A Helical Minibinder for a VapC Family Toxin

The target is a type II toxin-antitoxin system VapC family toxin from Actinomycetes.

Target sequence: MSKRTGEHGQPPLRIFVLDCEALSLAVRGDRKMIAWLDLAARGQAEVVTSPMTVVEAYDGRITEQRWDWVLSRLNVADIGKDHAREARRLLADAKLHGHKYAIDAVLAVIARQQKGQVTVFTSDVDDLERLVPDTIVVKKV

Starting binder sequence: SRLAAERERLKAEYVALMDELDRLQDIAAAQGRSAVRPEMEEVNERLDEVVDKMAKVDAELAEVEERQRRARERRRQQ

A model of the two together, with the target as the first chain:
Amino acid sequence: MSKRTGEHGQPPLRIFVLDCEALSLAVRGDRKMIAWLDLAARGQAEVVTSPMTVVEAYDGRITEQRWDWVLSRLNVADIGKDHAREARRLLADAKLHGHKYAIDAVLAVIARQQKGQVTVFTSDVDDLERLVPDTIVVKKV
Amino acid sequence: SRLAAERERLKAEYVALMDELDRLQDIAAAQGRSAVRPEMEEVNERLDEVVDKMAKVDAELAEVEERQRRARERRRQQ
């Protein structure tokens, strides 16, 4: 039985996981990405990213006010040594080199840990599909 | 109102598209992503369109409500 339907027929919990490009679009004010954040804020989904993704998306041209606005609308997941261990396993299984894929692998661990129907928003569908199971939607931004 | 009816229609379309996404994801889990890739891409593209339209309609509704709030406020002050 799929996890999509709740115990009492309620809609499943929706989780949007943002990679670096999706987060960058949001902080730059991309209209379509902002519309997805607005939808989530109205109670339709939770939005999650990795602390490494936040670091990777840094752009000095973006004001702190804009960063604060975006970050207030999402959850930056905690990561620790257990996340690192799992990310190494994902890279080994996918035969991917860590120095190119480390941040995506950590994001994939976070996505795999979410309870609900997960969509990963990414610019590189091929890379993320290699790191997450087929039960996770990978959506191009 | 026309905007309220449009918002309701768009929300119903969003829910239907998310239900279809879930159905396609069940197939992908059983048979692999390649079994549903074109259908999944089409649903995700339509979702982008619907979500964008809902944001535009919501902005228009907020503007109409603000005008109506100000008009009610002026009548109370008379």

All structures and changes in binding described here are predicted by a computational model, not measured.

The first mutant combines D19N in the binder's first helix with M54V and D58L in its second, and is expected to enhance affinity. N19 hydrogen-bonds to target R14, whereas the aspartate had no lasting partner. M54 only grazed target L39, but the compact V54 rests against both A35 and L39. L58 trades a salt bridge with target R42 for contact with A35 and D38, and binder R7 now pairs with D38. A closer nonpolar fit along this target helix may contribute, though no replacement is tested alone. The mutant becomes the working design.

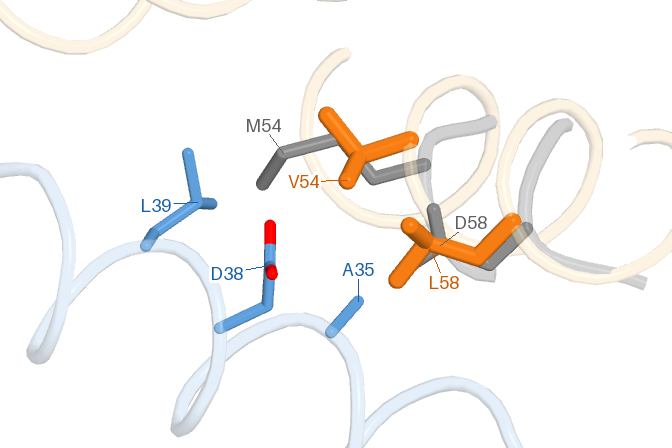
D58L and M54V beside target A35, D38 and L39, with old side chains in gray, new ones in orange and target residues in blue. These views use one predicted model apiece and draw its polar contacts as dashes; the discussion ignores those that don't recur across predictions.

M18Q in the first helix, with L47Y and D48E in the second, is expected to reduce affinity sharply. M18 lay against target R14 and F16, with a backbone hydrogen bond to R14; glutamine retains only the contact with R14. Y47 still meets target W36, and E48 keeps the salt bridge to K139 while adding one to K32. Putting a polar amide where methionine covered an aromatic ring is a plausible cost, although the larger tyrosine may also fit poorly. The mutant is set aside.

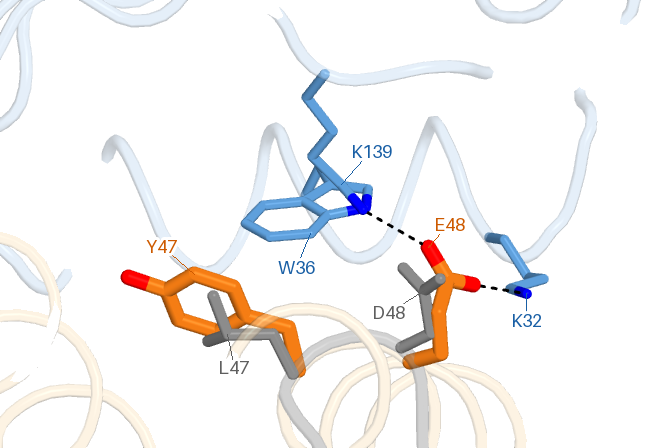
D48E and L47Y with target K32, W36 and K139.

Affinity is also expected to fall with D48N and V54L, both in the second helix. The neutral N48 offers target K139 a hydrogen bond in place of a salt bridge and no longer contacts K32. L54 keeps target L39 but loses A35, and binder R7 parts from D38 and R42. Either the missing charge or a poorer fit at position 54 could be responsible, and neither replacement is kept.

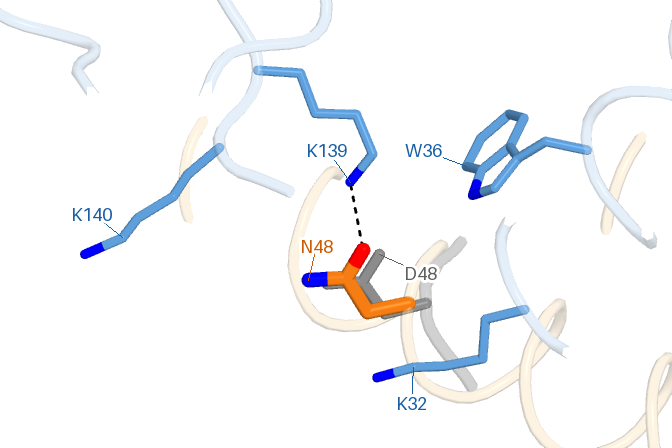
D48N with target K32, W36, K139 and K140.

The next mutant carries M18E and D22Q in the first helix and R33N in the second, and a large reduction in affinity is expected. Binder R33 formed salt bridges with target E129 and D134 and hydrogen bonds to the backbone at E129, P133 and I136. Asparagine, short and uncharged, merely brushes D134. E18 loses target F16, while Q22 exchanges a salt bridge with R14 for a hydrogen bond to Q117. The collapse of the arginine network is a likely cause, but position 18 may share the blame. The working design stands.

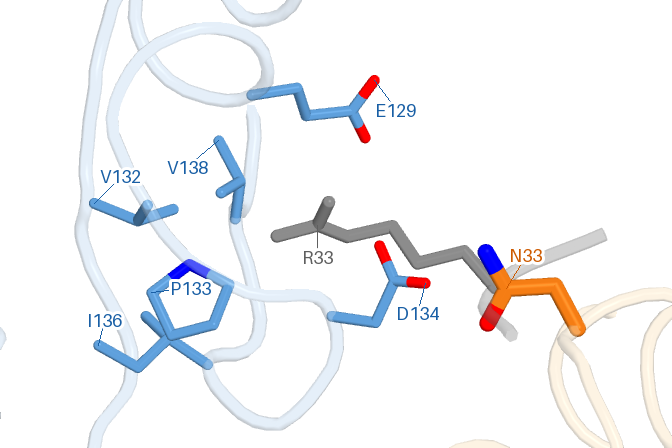
R33N with target E129, V132, P133, D134, I136 and V138.

Pairing Y14W with D22G in the first helix is expected to enhance affinity. The tyrosine touched target W36 and L39; the broader tryptophan ring reaches F16 as well, and nearby binder M18 gains contact with W36. G22 gives up the salt bridge to target R14 and hardly meets Q117. Fuller coverage of the hydrophobic patch probably outweighs that loss, though the two effects are not separated. Both replacements enter the working design.

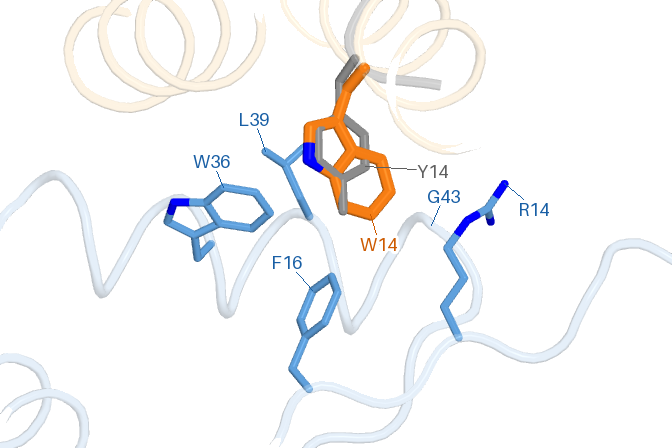
Y14W with target R14, F16, W36, L39 and G43.

With R37K and A59M in the second helix, affinity is expected to stay about the same. K37 fails to hold the arginine's salt bridge to target E129, while M59 lies against R31, which alanine scarcely reached. These contacts may be minor or may offset each other. Neither replacement is adopted.

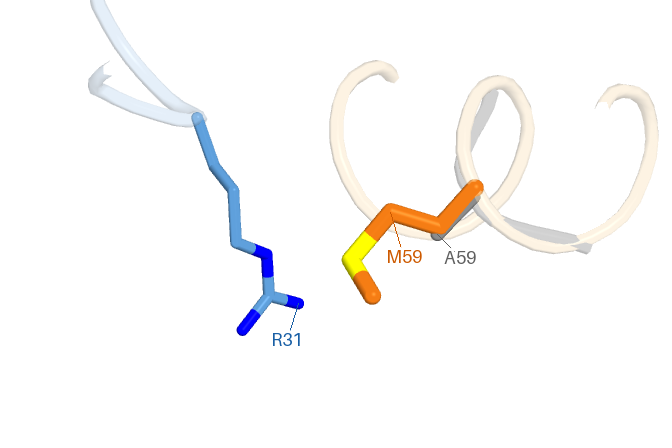
A59M beside target R31.

No appreciable change in affinity is expected from A4E and A29G in the first helix. Position 4 stays clear of the target with either residue. Glycine removes the methyl group that rested on target T135, leaving faint contact with D134 and T135, so that methyl appears dispensable. The working design is retained.

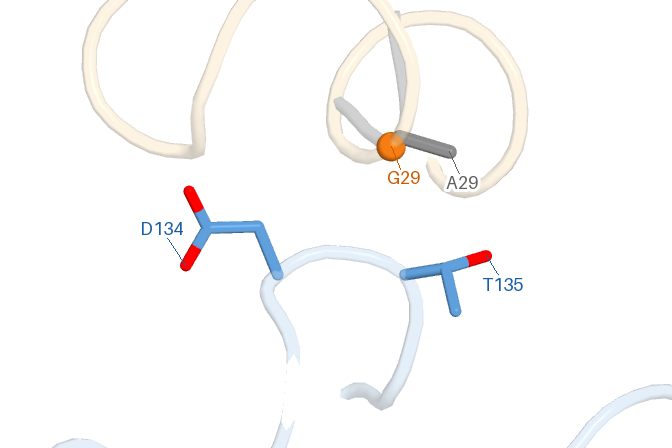
A29G near target D134 and T135.

A mutant bearing L21I and G22M in the first helix and A55M in the second is likewise expected to leave affinity much as it is. I21 loosens the leucine's contact with target V137. M22 reaches target P12 and Q117, and M55 adds K32 to the alanine's contact with R31. Methionine against these largely polar surroundings may bury too little nonpolar surface to help. The mutant is not taken forward.

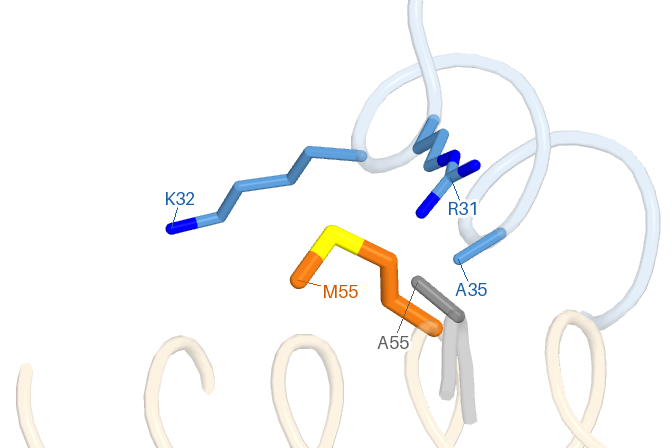
A55M with target R31, K32 and A35.

R37D, L47W and D52G, all in the second helix, are expected to reduce affinity greatly. D37 and G52 lose their salt bridges to target E129 and K32, respectively. W47 reaches K139 as well as W36, but the binder settles in a different position, and its R7 and K11 lose interactions with target R42. Since R37K shed the same E129 bridge with little effect, likelier causes include the tryptophan's bulk, a new negative charge near E129, or glycine weakening the helix. All three are discarded.

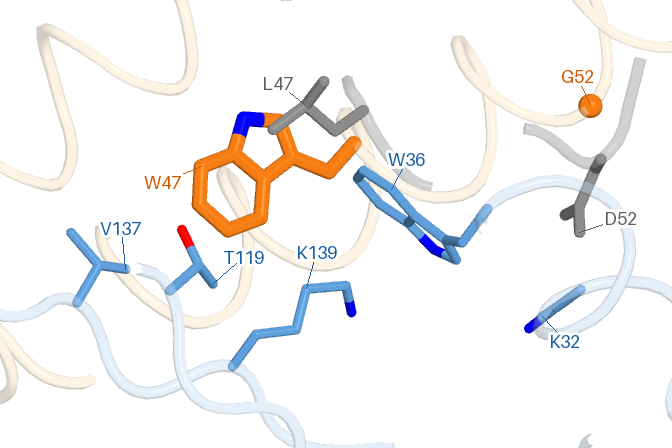
L47W and D52G with target K32, W36, T119, V137 and K139.

The combination of V15L in the first helix with L47I and R76Y in the second is expected to be neutral for affinity. L15 skims target R14, as valine did, and also G43. Position 76 remains unengaged. I47 preserves the contact with target W36, suggesting that an aliphatic side chain of leucine's size suffices there. The working design is unchanged.

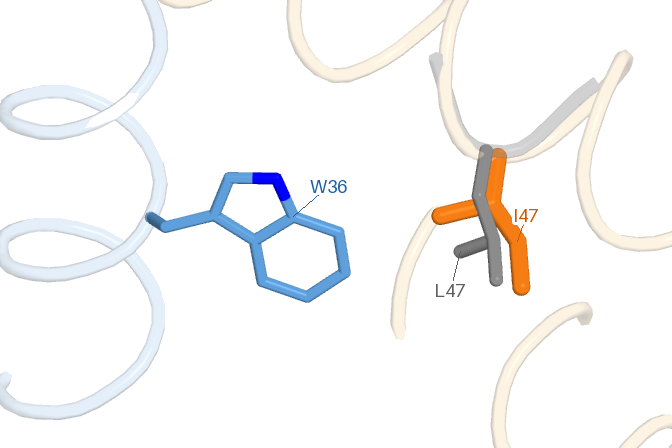
L47I against target W36.

Expected affinity holds roughly steady with A29N in the first helix and N44Q and D52W in the second. N29 keeps the contact with target T135, and Q44, like the asparagine, only brushes the strand around V137 and K139. W52 lies along target K32 instead of pairing with its charge, so that salt bridge seems replaceable. None of these is carried forward.

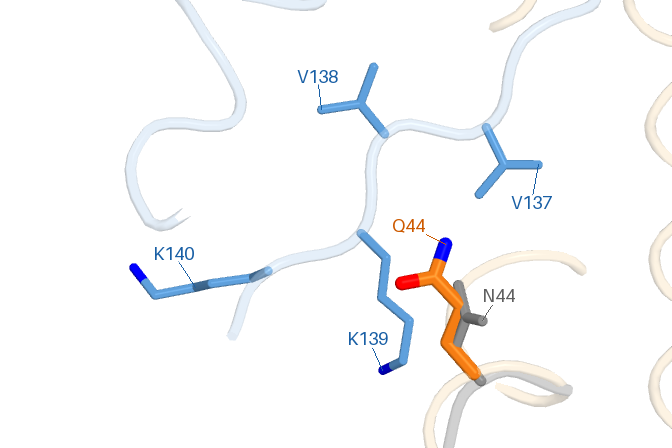
N44Q near target V137, V138, K139 and K140.

Another mutant joins E8A and D26N in the first helix to L47I, with no real change in affinity expected. A8 drops the salt bridge to target R42, position 26 has no regular partner before or after, and I47 again meets W36. The lost ion pair may be worth little because water competes for exposed charges. The working design stays.

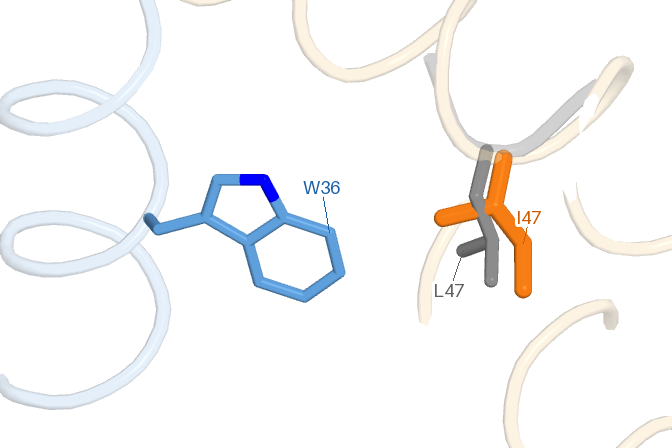
L47I with target W36.

P38A and Q77P in the second helix are expected to make little difference to affinity. Neither position engages the target with either side chain. Elsewhere, binder Q25 gains a backbone hydrogen bond to target T135 and binder A28 meets D134, without evident benefit. The replacements are not kept.

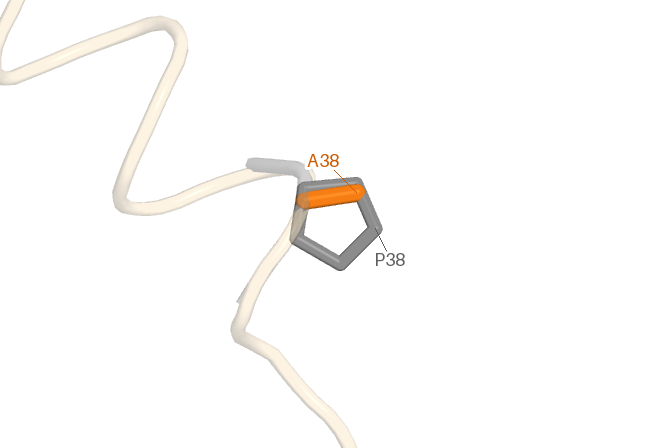
P38A, with no target residue close enough to be drawn.

For R75P and R76Y, near the end of the second helix, the expected affinity is essentially unaltered. Old and new residues all lie away from the target, which probably explains why even a helix-breaking proline is tolerated. The working design remains in place.

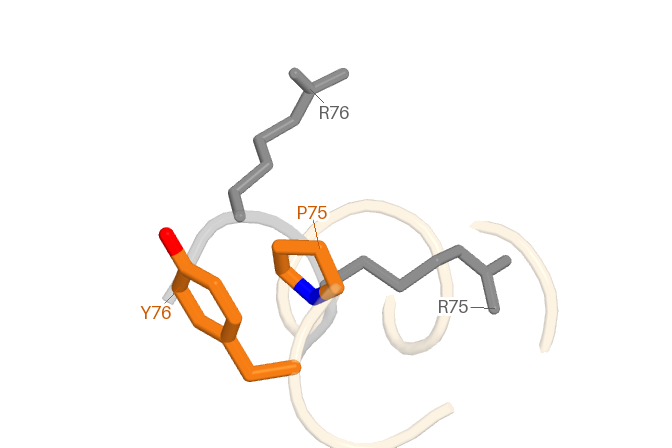
R75P and R76Y, with no target residue near enough to be shown.

Introducing L21A, G22S and D26N into the first helix is expected to preserve affinity. A21 loses target V137 and only grazes Q117, S22 makes closer contact with Q117 than glycine did, and N26 stays unengaged. As with L21I, the leucine's contact appears unnecessary, unless position 22 compensates. The mutant is passed over.

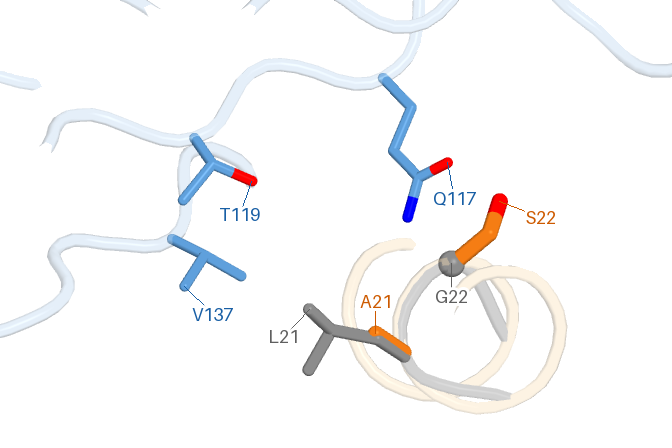
L21A and G22S with target Q117, T119 and V137.

R76Y together with Q77P is expected to have no notable effect on affinity. These positions at the binder's C-terminal end form no lasting contact with the target before or after, and neither replacement is adopted.

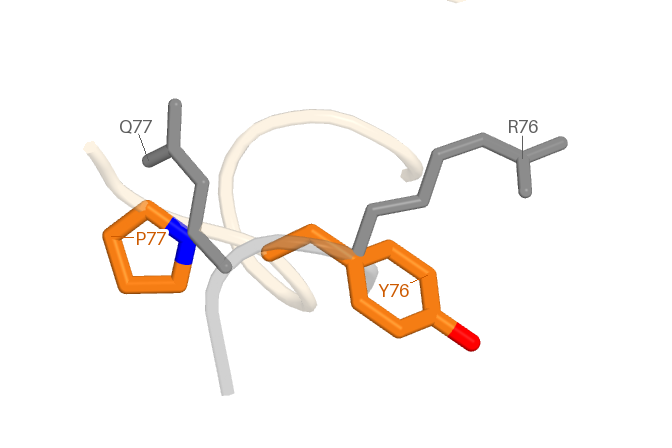
R76Y and Q77P, with no target residue within drawing range.

The best design overall is the working design carrying Y14W, D19N, D22G, M54V and D58L. It has a confidently modelled interface and is expected to bind more tightly than the starting binder.

Final binder sequence: SRLAAERERLKAEWVALMNELGRLQDIAAAQGRSAVRPEMEEVNERLDEVVDKVAKVLAELAEVEERQRRARERRRQQ

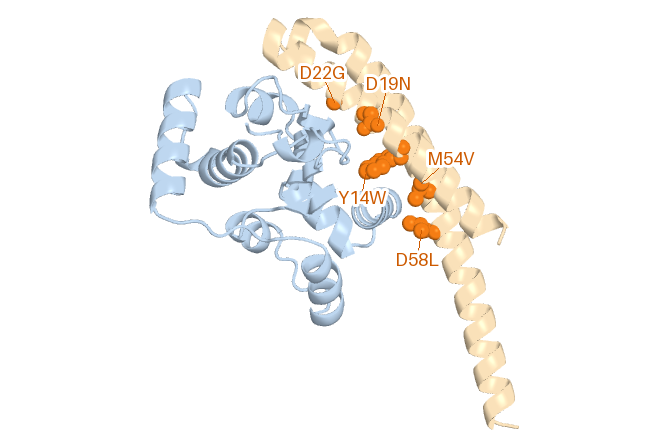
The whole final complex, with the target in pale blue, the binder in pale orange and side chains that differ from the start as orange spheres.

The predictions favor a binder that covers the target's hydrophobic patch at F16, A35, W36 and L39. On the binder, this means a large aromatic residue at 14, methionine at 18, leucine or isoleucine at 47, valine at 51 and 54, and leucine at 58. Around the patch, the favored polar partners are R33 for target E129, D134 and the nearby backbone, D48 for target K139, and N19 for target R14. Because the replacements came in groups, these individual preferences are inferences.

Mutants expected to lose affinity argue against polar or charged residues at binder position 18, bulky aromatics at 47 and a short neutral residue at 33. They also advise caution with N48, L54, D37 and G52. Extra contacts at binder positions 22, 55 and 59 bring no net predicted gain, and neither do changes to the C-terminal end.